The target was a DUF3144 domain-containing protein from Actinomycetota, possibly a single domain of the full protein. Its binding site was a helical surface where aliphatic and aromatic side chains lay alongside acidic ones.

Target sequence: MPDGFLAKTQAEVALDLVTNYLQFAGEAESTRYRDAGAYLDLYAKAYRLILEIADMDKEKPQTGFKP

The binder began as this 126-residue nanobody: QVQLVESGGGLVQAGGSLRLSCAVSGRTSSLVFMGWFRQAPGKEREFVATIITFPDKPLYADSVKGRFTISRDTAKNMVFLQMNSLKIEDTALYYCAVSTDLRIRNYDDPERYAYWGQGTQVTVSS

Backbone model:
């Protein structure tokens, strides 16, 4: 492994987003998401959002191989 | 890229109501926040309300809680601000703004919002 470098997968970033939201939103909101179905729906929305943002960032300069 | 067009501003008496609309076009599926800011003459831009898109959770500035309601129509890419019980101090240029910033706690920071409309004027008279 390269020294000092740790990359997160998109799935891990989505989990971080969900965790941060529930911590931010407080106990009443977090209690709603003790239900497994509700939690997984939230995760799926977060994951889709992460994928859309990642796709937005795929601006490609001219490829150097065959412009 | 995302473009925003506000409408619905105008002149209204104190105690009255207005509904602002924002049409959002372009790459809307990447948006984390969709919200409203306002700026009165001689003052800095102030947070009003926003929606966190991934559980569709509204958040409000304390000064507007109970009077303003933010909502959206996801199918039409519209964001609305229903303003009730308007006060003279609500007079301002109202901006629609959207963000792709994943830092949820920064929902009220205008520097985290990447795309802005041109604003719609709300004037509340006595």
């Amino acid at each position: 492994m390269p020294d000092g470098f740790l990359a997160k997968t998109q799935a891990e970033v989505a989990l971080d987003l969900v965790t941060n939201y529930l911590q931010f939103a407080g106990e009443a909101e977090s209690t709603r998401y003790r239900d497994a179905g509700a939690y997984l729906d939230l995760y799926a929305k977060a994951y889709r959002l992460i994928l859309e943002i990642a796709d937005m960032d795929k601006e490609k300069p001219q490829t150097g191989f065959k412009p | 890229q995302v473009q925003l067009v506000e409408s619905g501003g105008g002149l209204v008496q104190a105690g009255g109501s207005l509904r602002l609309s924002c049409a959002v076009s372009g790459r809307t599926s990447s948006l984390v926040f969709m919200g409203w800011f306002r700026q009165a003459p001689g003052k800095e831009r102030e947070f009003v309300a926003t929606i966190i898109t991934f559980p569709d959770k509204p958040l409000y500035a304390d000064s507007v809680k109970g009077r303003f309601t933010i909502s959206r129509d996801t199918a039409k890419n519209m964001v609305f601000l229903q303003m009730n019980s308007l006060k003279i101090e609500d007079t301002a240029l109202y901006y629609c703004a959207v963000s792709t910033d994943l830092r949820i706690r920064n929902y009220d920071d205008p520097e985290r919002y990447a795309y802005w409309g041109q604003g719609t004027q709300v004037t509340v008279s006595s």

All structures and binding effects described here were computed, not measured. Residues are numbered sequentially along each chain, without an antibody numbering scheme, and every mutation belongs to the binder.

In the starting design, which served as the first lead, the binder's CDR1 loop faced the target's Glu52, Asp55 and their neighbours. CDR2 gathered around target Tyr21, while CDR3 covered hydrophobic target residues including Leu17, Phe24 and Ile53.

With Tyr107Arg in CDR3, the first variant was predicted to rank far below the starting design as a binder. The tyrosine had rested against target Phe24, whereas the arginine variant could not be placed reliably on the target. A charged group was probably a poor substitute for an aromatic ring beside that nonpolar side chain.

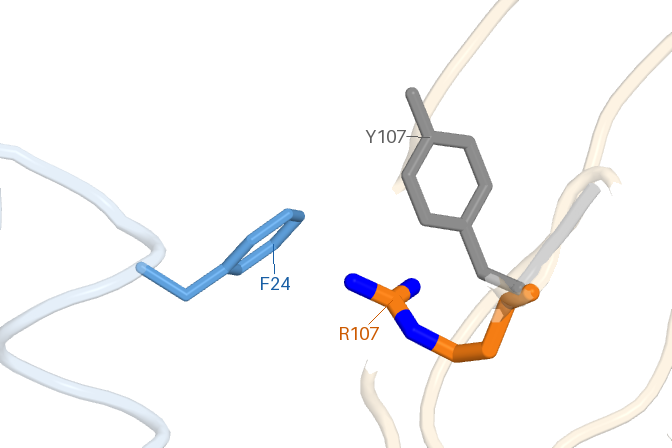
Tyr107Arg is overlaid on the earlier pose near target Phe24, with the old side chain gray, the new one orange and the target blue. In every panel, a dashed line is a polar contact in that particular model; some don't hold up in repeat predictions, and the text doesn't count them.

Predicted engagement of the target fell sharply with Leu31Glu in CDR1. The leucine had only grazed target Leu49, yet the variant had no dependable binding pose. So slight a contact does not explain the loss, although the new charge may have disturbed the loop or been repelled by the target's acidic residues.

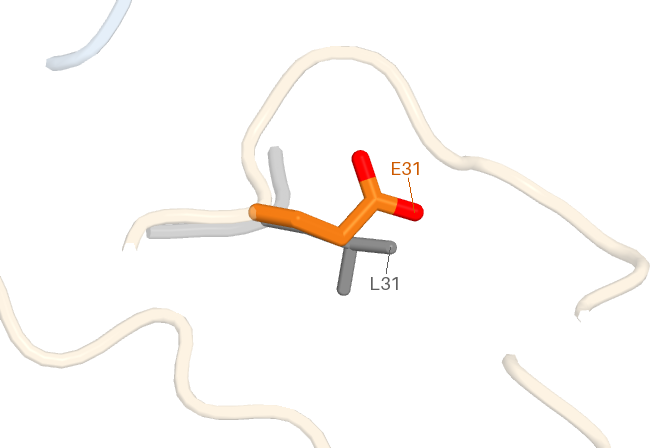
Leu31Glu is shown with no target residue close enough to draw.

The takeaway for Arg27Leu with Ser30Ala, both in CDR1, was that modelled binding deteriorated badly. Arg27 had formed a salt bridge with target Asp55 and leaned on Met56, while Ser30 had sat against target Glu52 and Ile53. No convincing complex emerged afterwards. Losing the charge pair was a plausible cause, but neither mutation was tested alone.

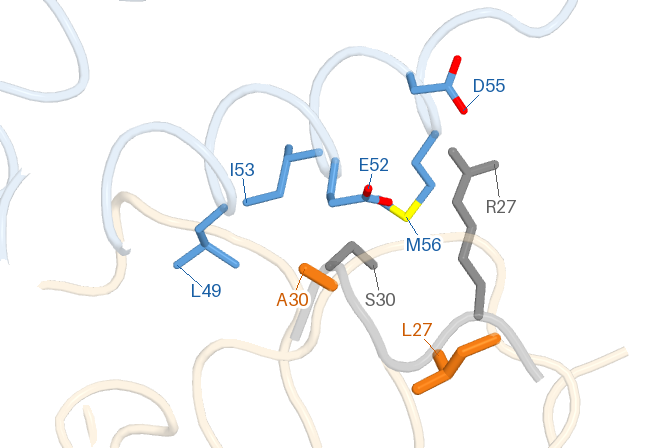
Arg27Leu and Ser30Ala are overlaid on the earlier pose beside target Leu49, Glu52, Ile53, Asp55 and Met56.

With Phe54Tyr and Leu59Tyr in CDR2, predicted binding came out far weaker than for the current lead. Phe54 had nestled among target Leu17, Tyr21, Leu42, Lys45, Ala46 and Leu49, and Leu59 had touched target Phe24. The variant's placement was uncertain. Burying a hydroxyl without a hydrogen-bond partner is costly, and either tyrosine might have paid that price.

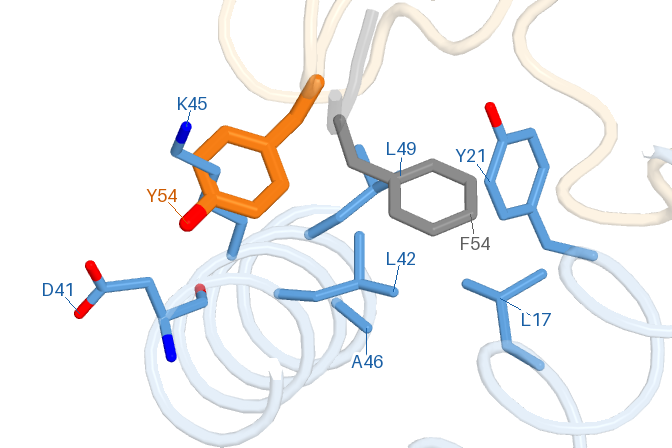
Phe54Tyr is overlaid on the earlier pose among target residues including Leu17, Tyr21, Leu42 and Leu49.

Had Pro55Ile been adopted in CDR2, the target was expected to be held about as tightly. Proline had touched target Tyr21 and Leu42, while isoleucine kept only Tyr21. Binder Val32 also lost target Leu49, and binder Phe54 lost target Tyr21. Extra hydrophobic bulk seemed to offer nothing here, so proline stayed.

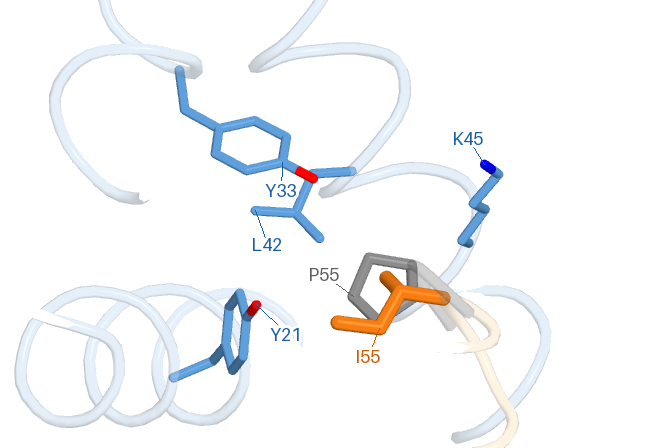
Pro55Ile is shown with target Tyr21, Tyr33, Leu42 and Lys45.

With Tyr107Lys, the binder ranked far below the current lead in predicted binding. The ring that had met target Phe24 was gone, and no trustworthy pose remained. Together with the arginine result, this suggested that a flexible, positively charged side chain did not suit the position.

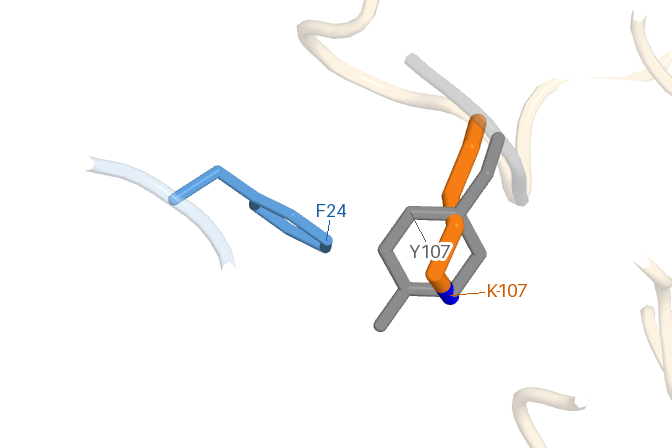
Tyr107Lys is overlaid on the earlier pose next to target Phe24.

Modelled engagement waned steeply with Ile104Pro in CDR3. Isoleucine had spanned target Leu17 and Phe24, but the proline variant found no settled arrangement. Proline has less reach, restricts the backbone and lacks an amide hydrogen, so it may have damaged both packing and loop shape.

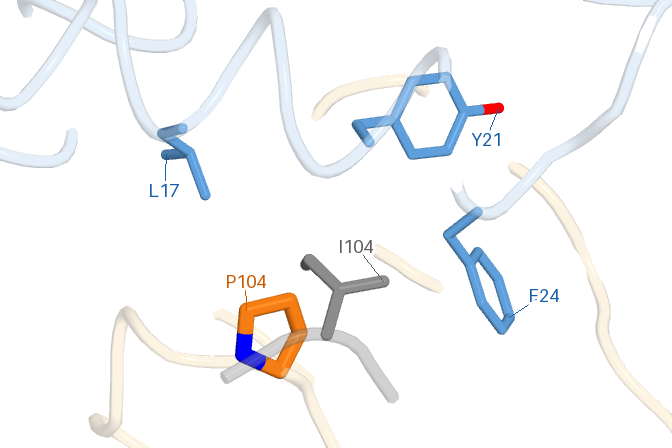
Ile104Pro is overlaid on the earlier pose with target Leu17, Tyr21 and Phe24.

For Leu59Gln in CDR2, the verdict was a large deterioration in predicted binding. Leucine had lain against target Phe24, and with glutamine the complex could not be modelled with confidence. A polar amide likely made a poor partner for that ring.

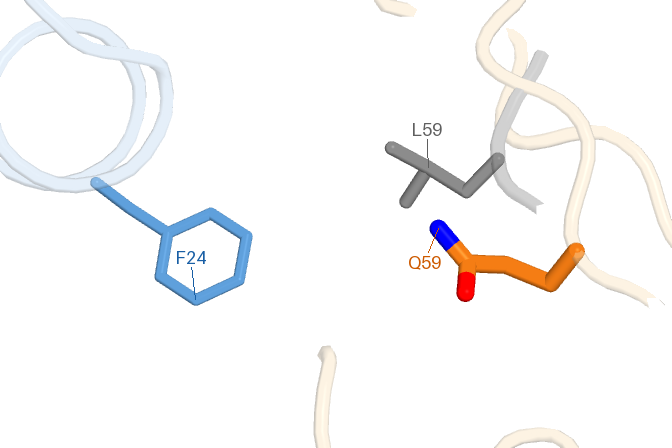
Leu59Gln is shown beside target Phe24.

With Ser29Arg in CDR1 and Leu59Trp in CDR2, computed binding came out stronger, and this variant became the current lead. Serine's hydrogen bond to target Glu52 gave way to a salt bridge, a natural fit for this acidic patch. Tryptophan lay against target Tyr21 and Ala25, where leucine had met Phe24. Elsewhere, binder Ile104 gained target Asn20 and Tyr21, binder Arg105 reached target Phe24, and binder Lys57 lost its salt bridge to target Glu29. This comparison alone could not divide the credit between the mutations.

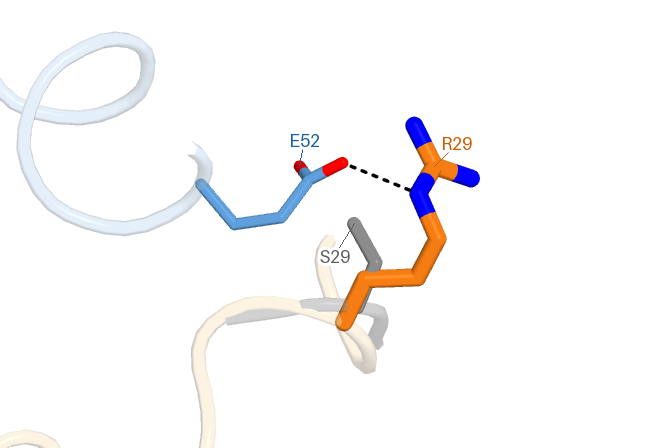
Ser29Arg is shown with target Glu52.

Had Arg29Ser in CDR1 and Lys57Gln in CDR2 been adopted, the predicted hold on the target would have been far weaker. Position 29 returned from a salt bridge to a hydrogen bond with target Glu52. Lys57 had pressed on target Tyr21, whereas glutamine merely brushed Tyr21, Glu29 and Arg32. Binder Ile52 and Trp59 also lost target Tyr21. Removing positive charge and loosening the packing around that ring may both have mattered.

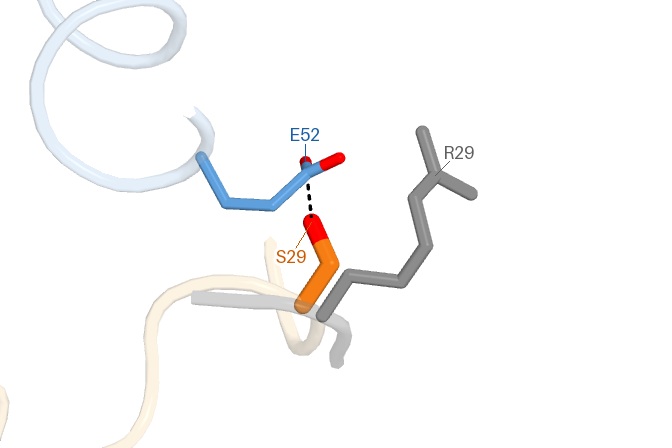
Arg29Ser is shown with target Glu52.

With Pro55Thr in CDR2, the variant was predicted to rank above the current lead as a binder, and it took over. Threonine gave up proline's contact with target Leu42, but stayed against Tyr21 and added a hydrogen bond to it. Binder Lys57 gained target Ala25, although binder Phe54 lost target Ala46 and Leu49. Since isoleucine, also branched but without a hydroxyl, had brought no gain earlier, the hydrogen bond was the likely benefit.

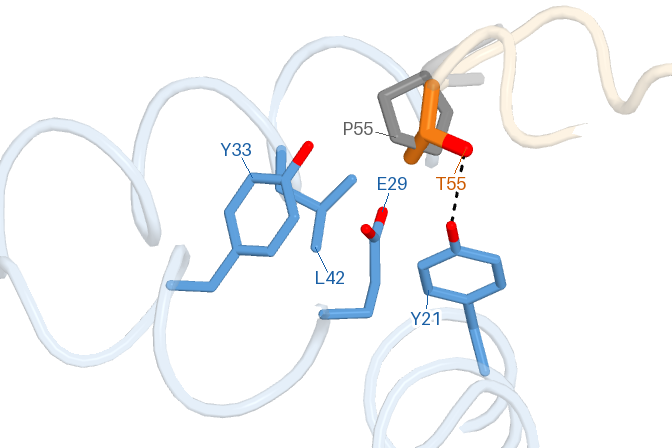
Pro55Thr is shown among target Tyr21, Glu29, Tyr33 and Leu42.

Predicted engagement persisted essentially unchanged with Lys57Tyr in CDR2. Tyrosine kept lysine's contacts with target Tyr21 and Ala25, reached Glu29 and hydrogen-bonded to the Ala25 backbone. Meanwhile, binder Tyr107 slipped away from target Phe24. The gains and the loss may have cancelled, and lysine was retained.

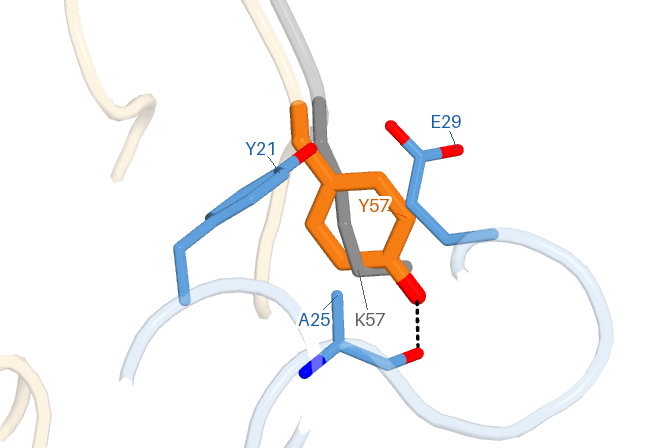
Lys57Tyr is shown with target Tyr21, Ala25 and Glu29.

The upshot of Arg105Ile in CDR3 was that computed binding deteriorated. Both side chains touched target Phe24, so the contacts did not explain the decline. Arginine's reach, or its charge near an acidic target, might have been useful.

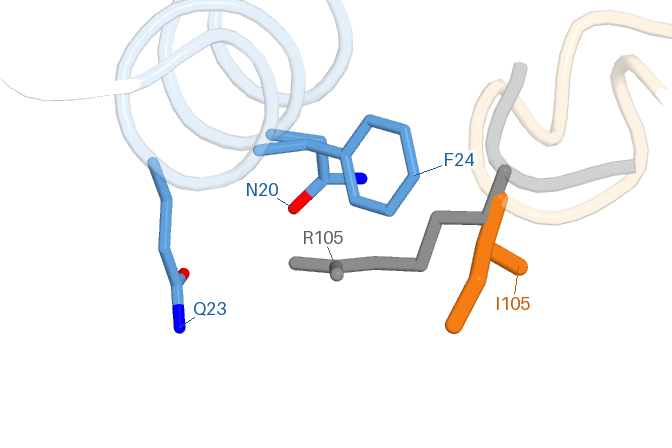
Arg105Ile is shown near target Asn20, Gln23 and Phe24.

With Ile104Val in CDR3, predicted binding came out weaker than for the current lead. In that lead, isoleucine touched target Leu17 and Tyr21, while valine touched Tyr21 and Phe24. Valine is similarly hydrophobic but one carbon smaller, and apparently could not reach Leu17.

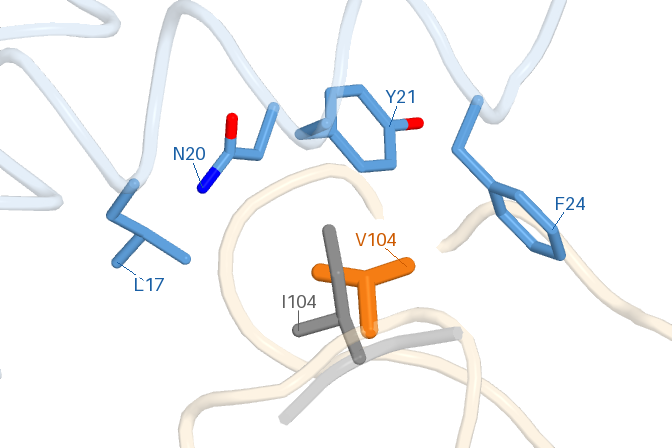
Ile104Val is shown with target Leu17, Asn20, Tyr21 and Phe24.

Had Tyr107Met been adopted, the target was expected to be held more weakly. Methionine preserved the contact with target Phe24, while binder Phe54 regained target Leu49 and binder Lys57 lost target Ala25. The decline was milder than those seen earlier with arginine and lysine, suggesting that nonpolar character helped here and an aromatic ring helped more.

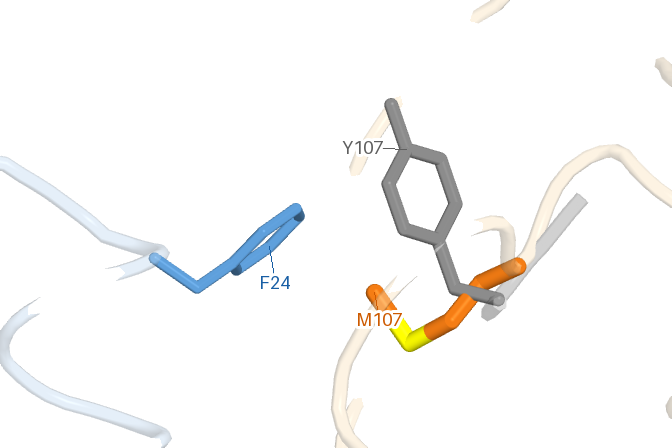
Tyr107Met is shown beside target Phe24.

With Phe54Trp in CDR2, the binder ranked below the current lead in modelled binding. Tryptophan retained phenylalanine's contacts with target Leu17, Tyr21 and Leu42, added Val18, Lys45 and Ala46, and hydrogen-bonded to the Leu42 backbone. However, binder Lys57 lost target Tyr21. Touching more of the target did not ensure a better fit, perhaps because the larger ring crowded its surroundings.

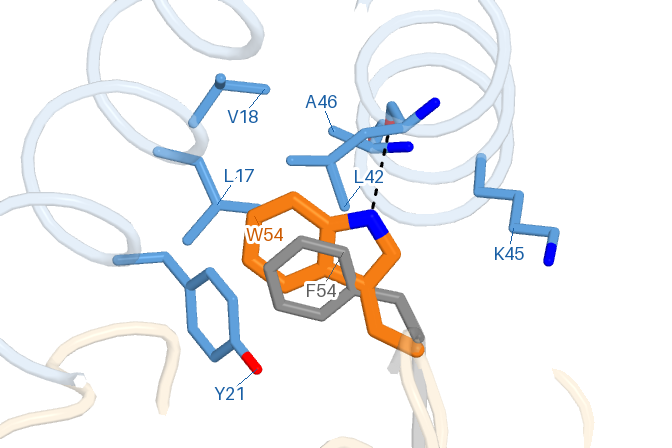
Phe54Trp is shown among target Leu17, Val18, Tyr21, Leu42, Lys45 and Ala46.

Computed engagement held about steady with Tyr115Phe in CDR3. Tyrosine had only skimmed target Met56, and phenylalanine made no consistent contact. The hydroxyl appeared to matter little at this peripheral position, and the mutation was not carried forward.

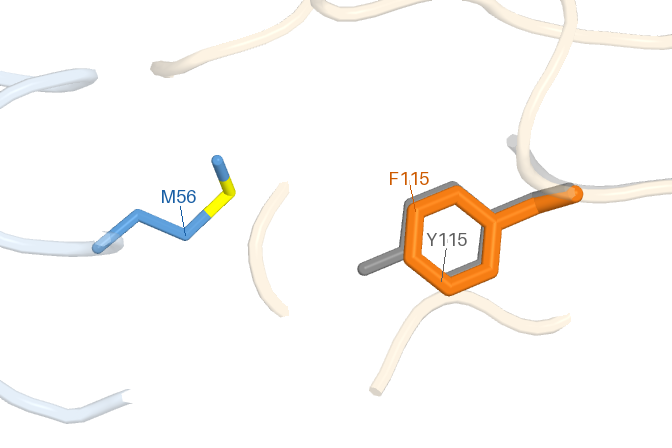
Tyr115Phe is shown near target Met56.

The takeaway for Ser30Asp in CDR1 with Ile104Val in CDR3 was that predicted binding deteriorated greatly. Aspartate kept serine's contacts with target Ile53 and Met56 but lost Glu52, and valine again lost target Leu17. Binder Arg29 gained salt bridges to target Asp55 and Glu59, while binder Val32 lost target Leu49. Because valine alone had cost less, aspartate probably added to the harm, plausibly through repulsion from the acidic patch.

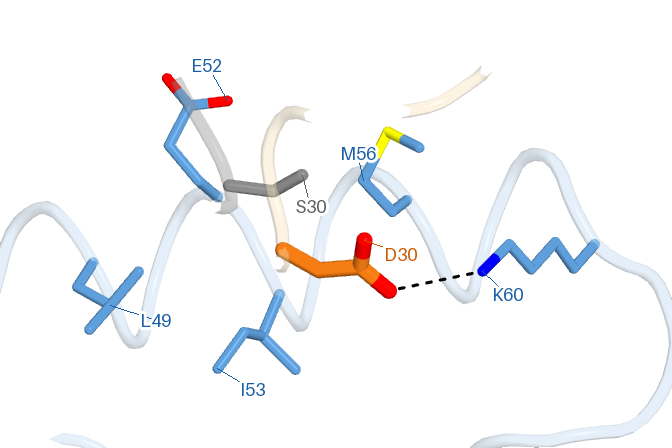
Ser30Asp is shown with target Leu49, Glu52, Ile53, Met56 and Lys60.

With Trp59Leu in CDR2, predicted binding came out stronger than for the current lead, and the reversion was kept. By this stage tryptophan was resting on target Phe24, and leucine did the same. Binder Arg27 gained a salt bridge to target Glu52, and binder Phe54 recovered target Leu49, so the smaller side chain may have let the loops seat better. This also suggested that Ser29Arg had driven the earlier paired gain.

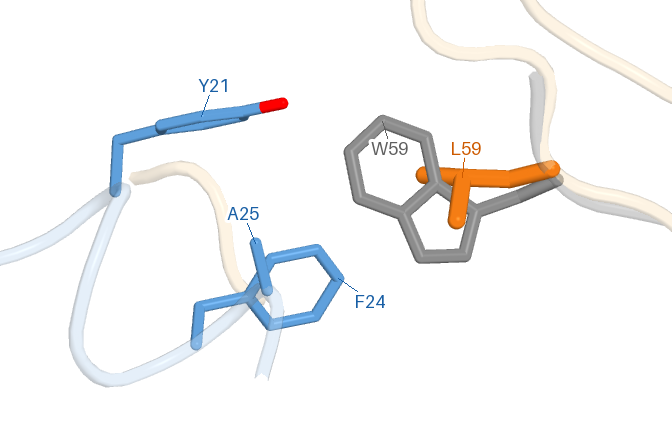
Trp59Leu is shown with target Tyr21, Phe24 and Ala25.

That variant was the best overall, differing from the start only by Ser29Arg and Pro55Thr. It ranked far above the starting design in predicted binding, with moderate confidence in its modelled interface.

Final sequence: QVQLVESGGGLVQAGGSLRLSCAVSGRTRSLVFMGWFRQAPGKEREFVATIITFTDKPLYADSVKGRFTISRDTAKNMVFLQMNSLKIEDTALYYCAVSTDLRIRNYDDPERYAYWGQGTQVTVSS

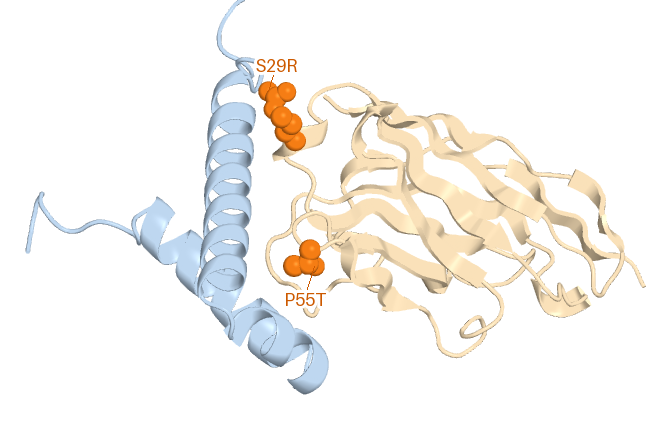
The whole final complex is shown with the target pale blue, the binder pale orange, and the Ser29Arg and Pro55Thr side chains as orange spheres.

Taken together, the predictions favored positive charge facing the target's Glu52, Asp55 and Glu59, supplied by binder Arg27 and Arg29, with a small, neutral Ser30 alongside. At target Tyr21, they favored the hydrogen-bonding Thr55 of the binder, accompanied by its Ile52 and Lys57. The hydrophobic surface around target Leu17 was best served by close-fitting nonpolar side chains, namely binder Phe54 and Ile104, along with Leu102, which was never varied. Around target Phe24, the preferred binder residues were an aliphatic Leu59, a long Arg105 and an aromatic Tyr107.

The predictions argued against acidic residues at binder positions 30 and 31, positive charge at 107, a polar amide at 59, and proline or a shorter side chain at 104. They also disfavored extra bulk at 54 and 59, where phenylalanine and leucine, respectively, did better than tryptophan.